The target was an acyl-CoA thioesterase from Planctomycetota, possibly a single domain of it: MSAVHEMEIRVRYQETDGQRRVHHANFLTYFETGRTEMLRAHGHTYRQFENDGLFMVVSEAHVSYRAAAEYDDLLLLRTRVEKIGAAHIKHAYEVIRGTHILVTGSTTVVCVDAEGRVRRLPDWMLEHHPSSAAAPPDPSAAAGGSAIVDREGLP

The starting design was a 68-residue minibinder: RDLGLTPEQMVEKSLEASARRGITEYEVYELDPEGNMAVFFDPARGYATIVEFDGPDDIELILVPARR

Computed backbone of the complex, before any changes:
Amino acid sequence: MSAVHEMEIRVRYQETDGQRRVHHANFLTYFETGRTEMLRAHGHTYRQFENDGLFMVVSEAHVSYRAAAEYDDLLLLRTRVEKIGAAHIKHAYEVIRGTHILVTGSTTVVCVDAEGRVRRLPDWMLEHHPSSAAAPPDPSAAAGGSAIVDREGLP
Amino acid sequence: RDLGLTPEQMVEKSLEASARRGITEYEVYELDPEGNMAVFFDPARGYATIVEFDGPDDIELILVPARR
């Protein structure tokens, strides 16, 4: 089965700024929704994860904005697992309207316990999220490419 | 998965990889040989550096805001 998850997002008025465009920060919320629903589609939830005393913290996010989205647009959000390690997962995202990619991005999330200490991912998560052996090149590594933005991490 | 690394080799390779990234202020607060990782904590900034071994010389570094 493909590791690509797709879902639709209808842009709400609350997500737009004074120029009627989705505020750039709201794409990170869309990404969070994407990885949350991807896990749900595989039969698990982040709530189950948290009931086991584990939490995911965002350590890094990258976003490339190619075109704007507006109030009431119907967007397709694609989410895939790019890599899964001992204590982290990298996801890649595409936000699409019709046939146009509007935004791409990636996130790194890290498994921690309730005390904030780094912990291994549980075995069931490793079994359900095999990473691709041939991950695409990181666009931020290309000369003259996208800017890397370091954000404070919240799951 | 057994990568053939001793705890001492894990520390040495972790310090070398961290130094290449300019990460020099930390304390080691956890080695997990069975998970093929080491975690270093920077108490001044509240960051952890995770060193994950995908092979004996295949090392990934991840910086994360973490709590002691």
């Amino acid at each position: 089965m493909s590791a690509v998850h797709e879902m639709e997002i209808r842009v709400r008025y609350q997500e737009t700024d004074g120029q009627r465009r989705v505020h750039h920060a709201n794409f990170l919320t869309y990404f969070e929704t994407g990885r949350t629903e991807m896990l749900r589609a595989h039969g698990h939830t982040y709530r189950q994860f948290e009931n086991d005393g584990l939490f995911m913290v965002v350590s890094e996010a990258h976003v490339s904005y190619r075109a704007a989205a507006e109030y009431d647009d119907l967007l397709l959000l694609r989410t895939r697992v790019e890599k899964i390690g001992a204590a982290h997962i990298k996801h890649a995202y595409e936000v699409i309207r019709g046939t146009h990619i509007l935004v791409t991005g990636s996130t790194t999330v890290v498994c921690v316990d309730a005390e904030g200490r780094v912990r291994r991912l549980p075995d069931w998560m490793l079994e359900h999220h095999p990473s691709s052996a041939a991950a695409p090149p990181d666009p931020s590594a290309a000369a003259g490419g996208s800017a890397i933005v370091d954000r404070e991490g919240l799951p | 998965r057994d990568l053939g690394l001793t705890p001492e080799q894990m520390v040495e390779k972790s310090l070398e990889a961290s130094a290449r990234r300019g990460i020099t202020e930390y304390e080691v607060y956890e080695l997990d040989p069975e998970g093929n990782m080491a975690v270093f904590f920077d108490p001044a900034r509240g960051y952890a550096t995770i060193v994950e071994f995908d092979g004996p010389d295949d090392i990934e570094l991840i910086l994360v805001p973490a709590r002691r």

All structures and outcomes were computed rather than measured, so every statement about binding is a prediction.

The binder lay with its four-stranded sheet against the target's strands and loops. Its Met37, Val39, Ile50, Ile62 and Val64 covered a patch including target Ala87, His88, Val110 and Val118, while its Glu52 hydrogen-bonded to the target backbone from Ala86 to His88. Binder Asp32 formed a salt bridge with target Arg120, binder Asp54 with target Lys83, and binder Glu60 with target Lys83 and Lys90. Each trial mutated the best binder so far, the working design.

## Trial 1: F41Y

Binder Phe41 had no steady target contact. Predicted binding after F41Y was greatly improved, and the mutation was kept. In a shifted pose, Tyr41 packed against target Arg117 and hydrogen-bonded to the Val118 backbone. The added hydroxyl probably outweighed the loss of a backbone hydrogen bond between binder Arg67 and target Gly116.

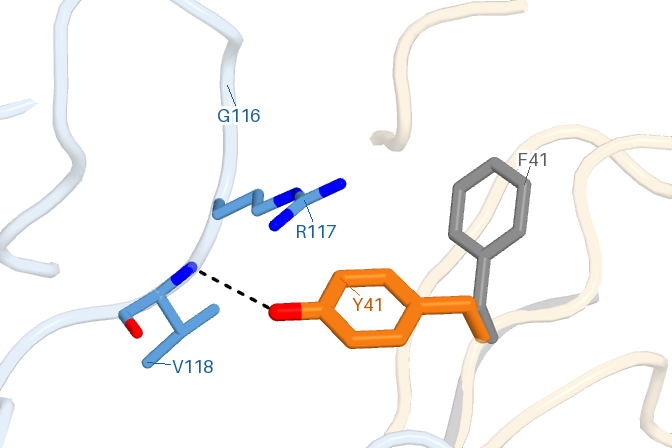
F41Y, with the old side chain gray, the new one orange, and target Gly116, Arg117 and Val118 blue. Each close-up shows one of several predicted models, with close polar atoms joined by dashes; some don't hold up in repeat predictions, and the text doesn't count them.

## Trial 2: L31I, D32A, D54S

Binder Leu31 grazed target Gly145 and Ser146, while Asp32 and Asp54 paired with target Arg120 and Lys83. The mutations were predicted to weaken binding greatly and were dropped. No reliable pose emerged, though removing two salt-bridging carboxylates was a plausible cause.

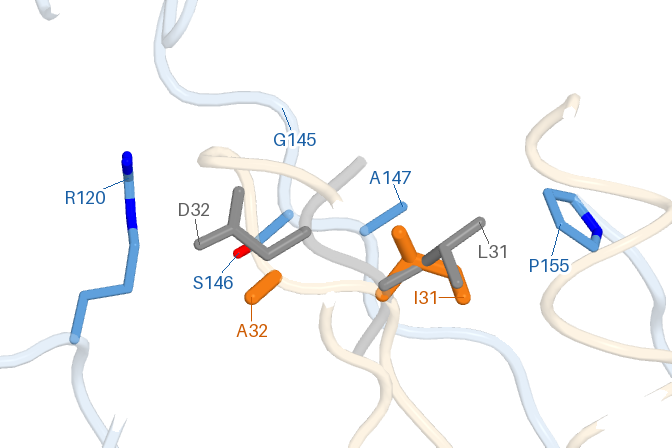
L31I and D32A overlaid on the earlier pose, near target Arg120, Gly145 and Ser146.

## Trial 3: E27D, P33A

Binder Glu27 brushed target Val149 through Arg151, and Pro33 had no steady partner. The computed outlook was neutral, so neither mutation was kept. Binder Asp27 and Thr24 gained backbone hydrogen bonds with target Arg151, and binder Val28 met target Asp150, without evident benefit.

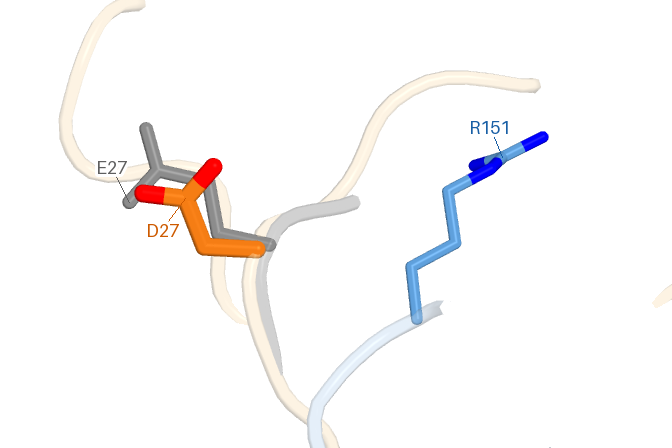
E27D beside target Arg151.

## Trial 4: P33F

Binder Pro33 sat in a loop without lasting target contact. With P33F present, the binder's hold was expected to stay about the same, and proline was retained. The pose moved, but the aromatic ring found no partner either.

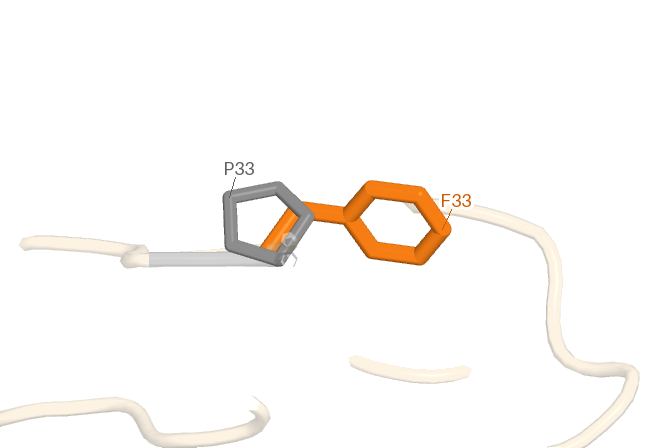
P33F, with no target residue close enough to draw.

## Trial 5: E52N

Binder Glu52, on strand 3, hydrogen-bonded to target His88 and the backbone of Ala86 and Ala87. The predicted verdict was steady binding, and glutamate stayed. In a shifted pose, Asn52 kept the Ala86 bond while binder Glu60 gained one to target His88, perhaps compensating.

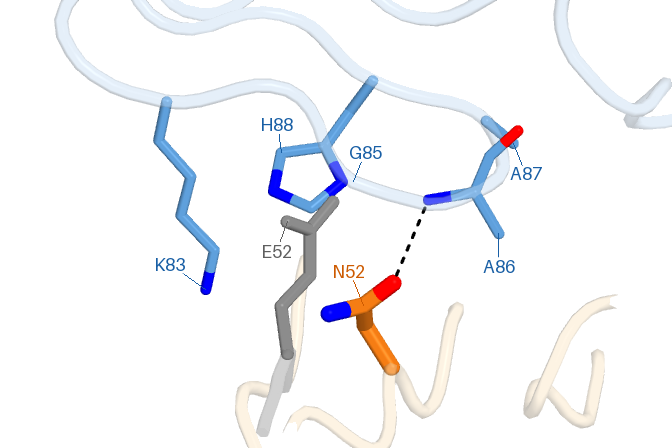
E52N near target Ala86, Ala87 and His88.

## Trial 6: D32Y

Binder Asp32, on strand 1, paired with target Arg120. Judged against the working design, D32Y gave much weaker predicted binding and was discarded. The variant could not be placed confidently. Lost charge, added bulk or both may have been responsible.

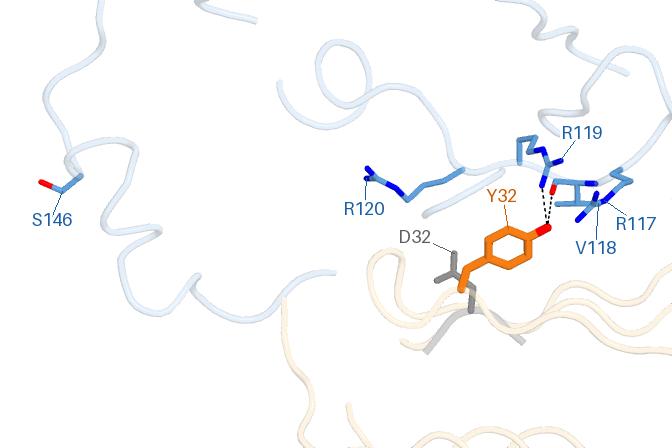
D32Y near target Arg119 and Arg120.

## Trial 7: I50R, E60K, R67K

Binder Ile50 rested on target Val110 and Val118, Glu60 bridged target Lys83 and Lys90, and Arg67 grazed target Glu115 and Gly116. Modelled binding after these mutations was sharply reduced, and none was kept. There was no dependable pose, but new positive charges facing valines and lysines were probably unfavorable.

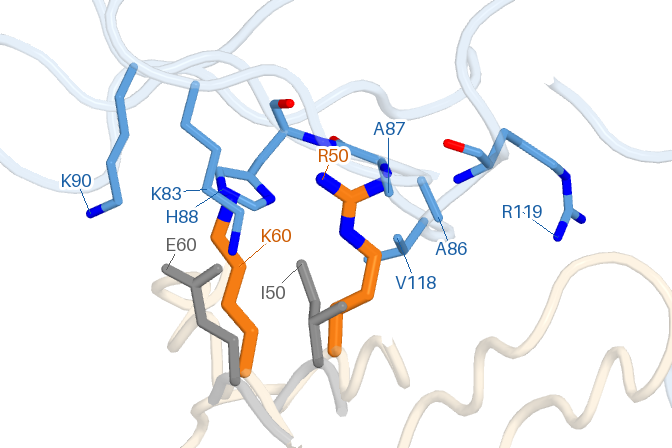
E60K and I50R overlaid on the earlier pose, near target Lys83, Lys90 and Val118.

## Trial 8: I62K

Binder Ile62, on strand 4, lay against target His88. I62K was predicted to weaken binding severely and was rejected. No convincing pose remained, possibly because a charged amine is costly to bury in place of a nonpolar side chain.

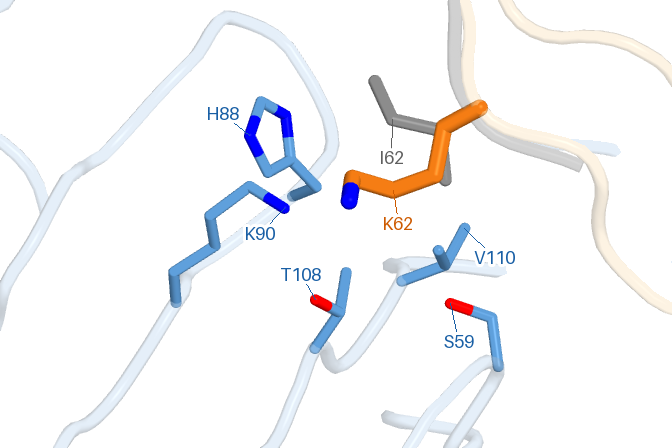
I62K overlaid on the earlier pose, near target His88, Lys90 and Val110.

## Trial 9: Y26R, R67L

In the binder's loops, Tyr26 lightly touched target Asp150 and Arg151, and Arg67 brushed target Glu115 and Gly116. The computed outlook was negative, so both mutations were dropped. The pose shifted, leaving Arg26 without steady contact and Leu67 with the same faint ones. These small differences did not explain the decline.

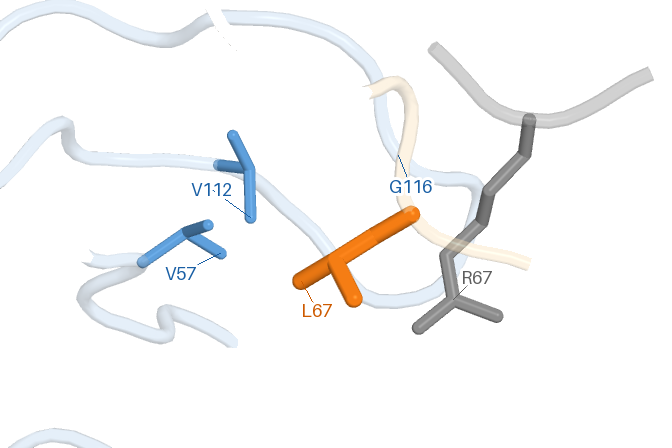
R67L near target Val57, Val112 and Gly116.

## Trial 10: D32A, Y41D, I62Q

Binder Asp32 engaged target Arg120, Tyr41 held target Arg117 and Val118, and Ile62 met target His88. With all three replaced, the hold was expected to loosen greatly, and the working design stood. No trustworthy pose resulted, and any of the three substitutions could have contributed.

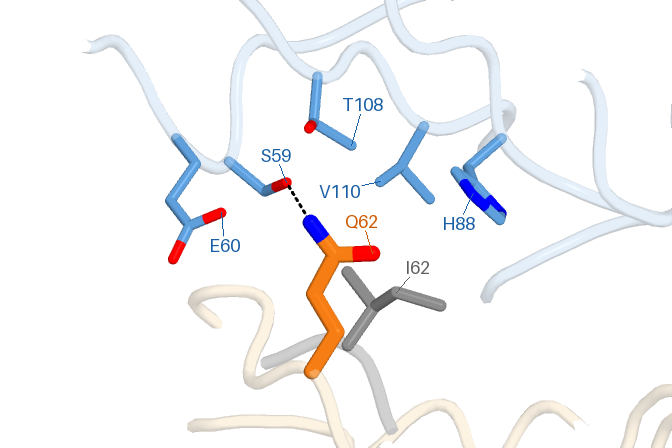
I62Q near target Ser59, His88 and Val110.

## Trial 11: E52Y

Binder Glu52 lay against target Gly85 and Ala86, hydrogen-bonding to Ala86, Ala87 and His88. The predicted verdict was little change, and E52Y was not adopted. In a shifted pose, Tyr52 packed against target Lys83, Gly85, Ala86 and His88, and binder Glu60 again bonded to His88. These contacts apparently offset the lost hydrogen bonds.

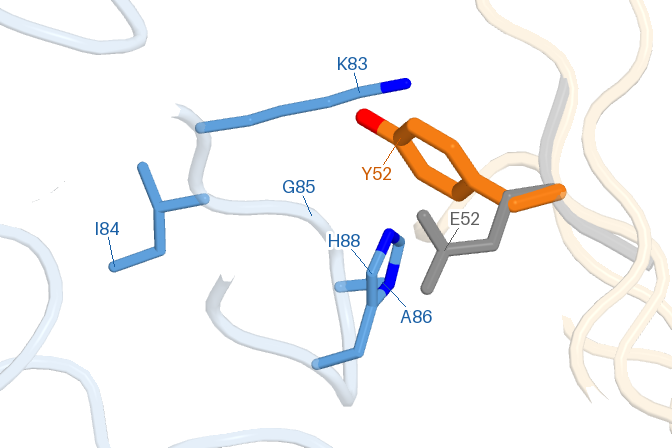
E52Y near target Lys83, Gly85, Ala86 and His88.

## Trial 12: G35A, P43Y, V64T

Binder Gly35 grazed target Ala86 and Arg120, Pro43 had no steady partner, and Val64 covered target Ser59 and Val110. Against the working design, the trio improved predicted binding and was carried forward. The pose shifted, with Ala35 against target Arg120, Tyr43 hydrogen-bonded to target Arg117, and Thr64 still on target Val110. The new arginine contacts may have helped, but no mutation was tested alone.

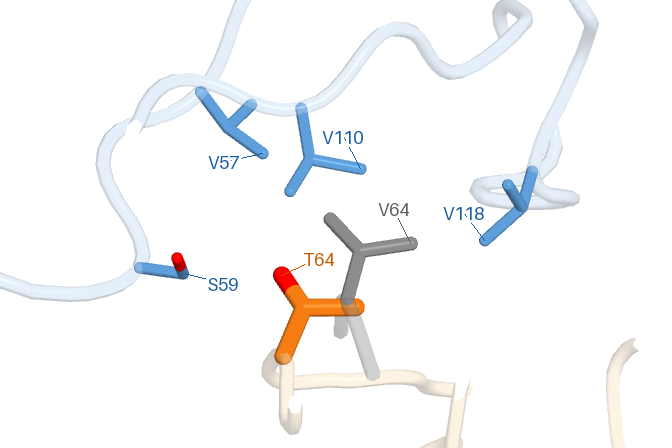
V64T near target Val57, Ser59 and Val110.

## Trial 13: E30F, Y41G

Binder Glu30 formed salt bridges with target Arg117 and Arg119, while Tyr41 held target Arg117 and Val118. Computed binding afterward was greatly reduced, and the pair was rejected. Neither replacement made steady contact, and binder Met37 and Tyr43 lost interactions as the pose moved. The grip on this arginine-rich target loop had probably unravelled.

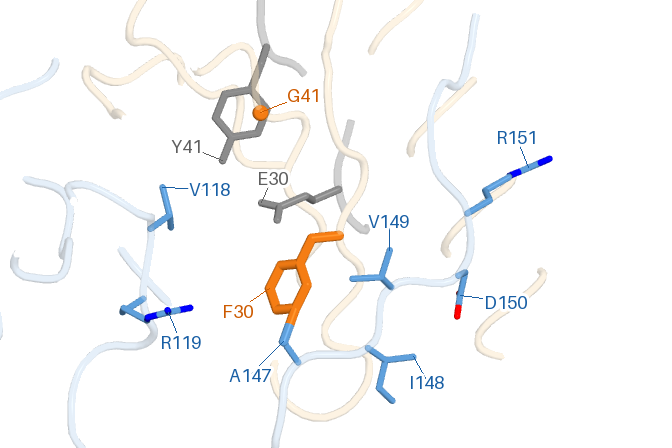
E30F and Y41G with target Val118, Arg119 and Ala147 through Arg151.

## Trial 14: E30G, E34Q, E52D

Binder Glu30 paired with target Arg117 and Arg119, Glu34 brushed target Arg120, and Glu52 bonded to target Ala86 through His88. The set was predicted to weaken binding and was dropped. In a shifted pose, Gly30 lost both salt bridges, Gln34 still brushed Arg120, and Asp52 traded its hydrogen bonds for a bridge to target Lys83. Since position 52 had tolerated other changes, E30G was a plausible but unproven cause.

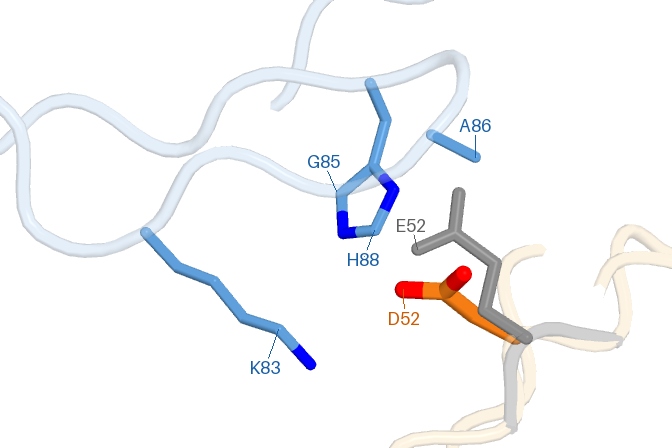
E52D near target Lys83 and His88.

## Trial 15: E34K, M37A

Binder Glu34 grazed target Arg120, and Met37 lay across target Ala86, Ala87 and Arg120. The modelled outlook was strongly negative, so neither mutation stayed. Lys34 had no steady contact, Ala37 scarcely reached target Ala86, and binder Asp32 lost its salt bridge as the pose moved. Both reduced packing and charge repulsion may have mattered.

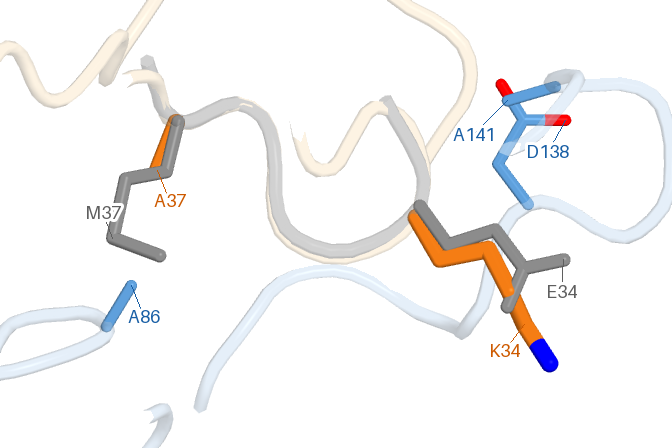
E34K and M37A with target Ala86, Asp138 and Ala141.

## Trial 16: E34D

Binder Glu34 only skimmed target Arg120. With E34D present, the hold was expected to remain much the same, and glutamate was retained. Asp34 lightly touched target Arg120 and Ala142, suggesting that side-chain length mattered little here.

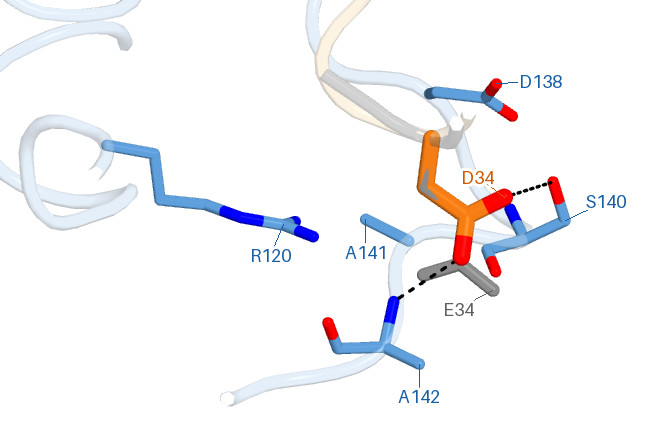
E34D near target Arg120 and Ala142.

## Trial 17: V28E, D54E

Binder Val28 just reached target Arg117, and Asp54 paired with target Lys83. The predicted verdict was improved binding, and both mutations were kept. Glu28 formed a salt bridge with Arg117, Glu54 preserved the one with Lys83, and binder Met37 gained packing against target Arg119. The extra charge pair was a likely contributor, though it was not isolated.

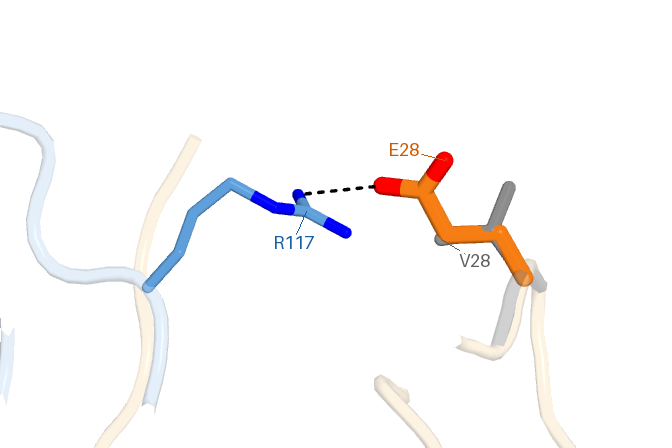
V28E beside target Arg117.

## Trial 18: V39L

Binder Val39, on strand 2, sat against target Val118. Compared with the working design, V39L gave much weaker predicted binding and was discarded. Leu39 still met Val118, but the pose shifted, and binder Glu30 and Met37 lost packing against the target's arginines. The larger side chain probably wedged the surfaces apart.

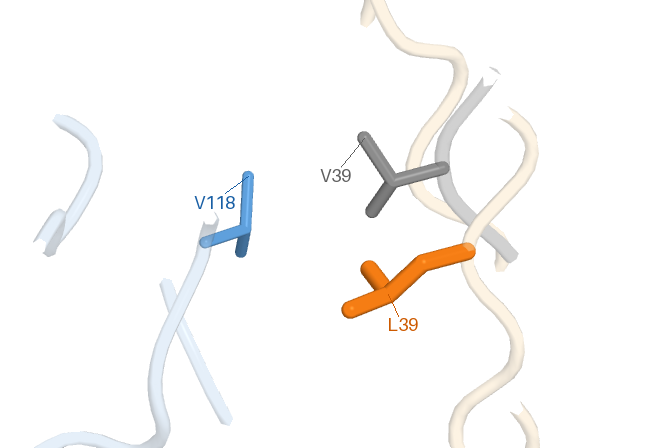
V39L beside target Val118.

## Trial 19: A35V

Binder Ala35 rested against target Arg120. Predicted binding after A35V was essentially unchanged, so alanine stayed. Val35 added contact with target Ala86, but binder Glu30 and Met37 lost arginine packing, perhaps cancelling the gain. Similar losses accompanied V39L, so they alone could not explain that decline.

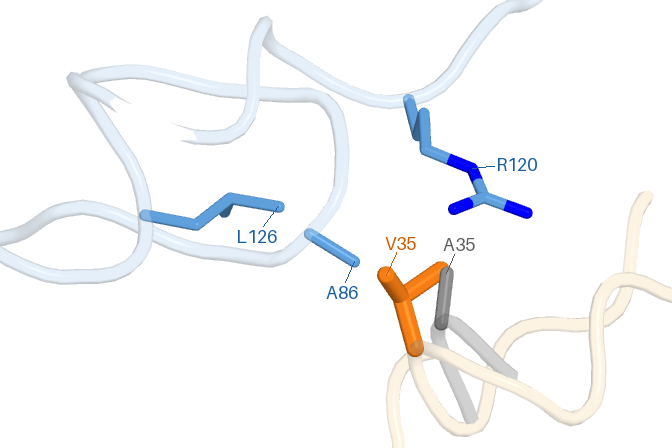
A35V near target Ala86, Arg120 and Leu126.

## The resulting design

The best design, predicted to bind far better than the start, carried V28E, G35A, F41Y, P43Y, D54E and V64T: RDLGLTPEQMVEKSLEASARRGITEYEEYELDPEANMAVFYDYARGYATIVEFEGPDDIELILTPARR

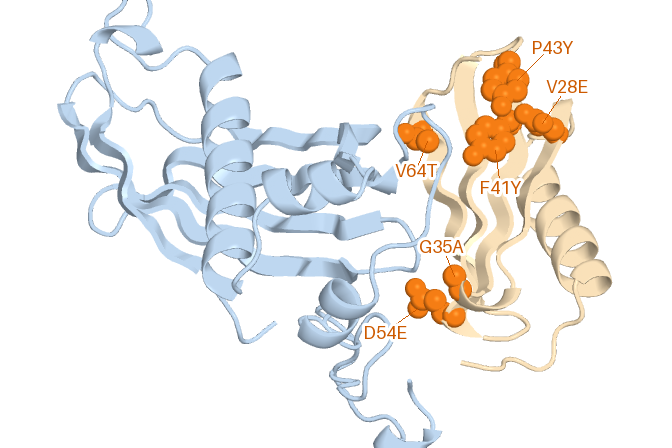
The whole complex, with the target pale blue, the binder pale orange and side chains that differ from the start as orange spheres.

The predictions favored a binder that combined nonpolar packing with acidic partners for the target's arginines and lysines. Along target Arg117 through Arg120, that meant carboxylates at binder positions 28, 30 and 32, methionine at 37, and tyrosine at 41, the only improvement traced to a single mutation. Binder Ala35, Tyr43 and Thr64 were favored as a group. Valine at binder position 39 and isoleucines at 50 and 62 suited target Val118, Val110 and His88, while acids at 54 and 60 complemented target Lys83 and Lys90.

Binder positions 33 and 52 tolerated varied side chains. The predictions disfavored leucine at 39, lysine at 62, and combinations that stripped acidic partners from the target's basic residues or shortened binder Met37 or Tyr41.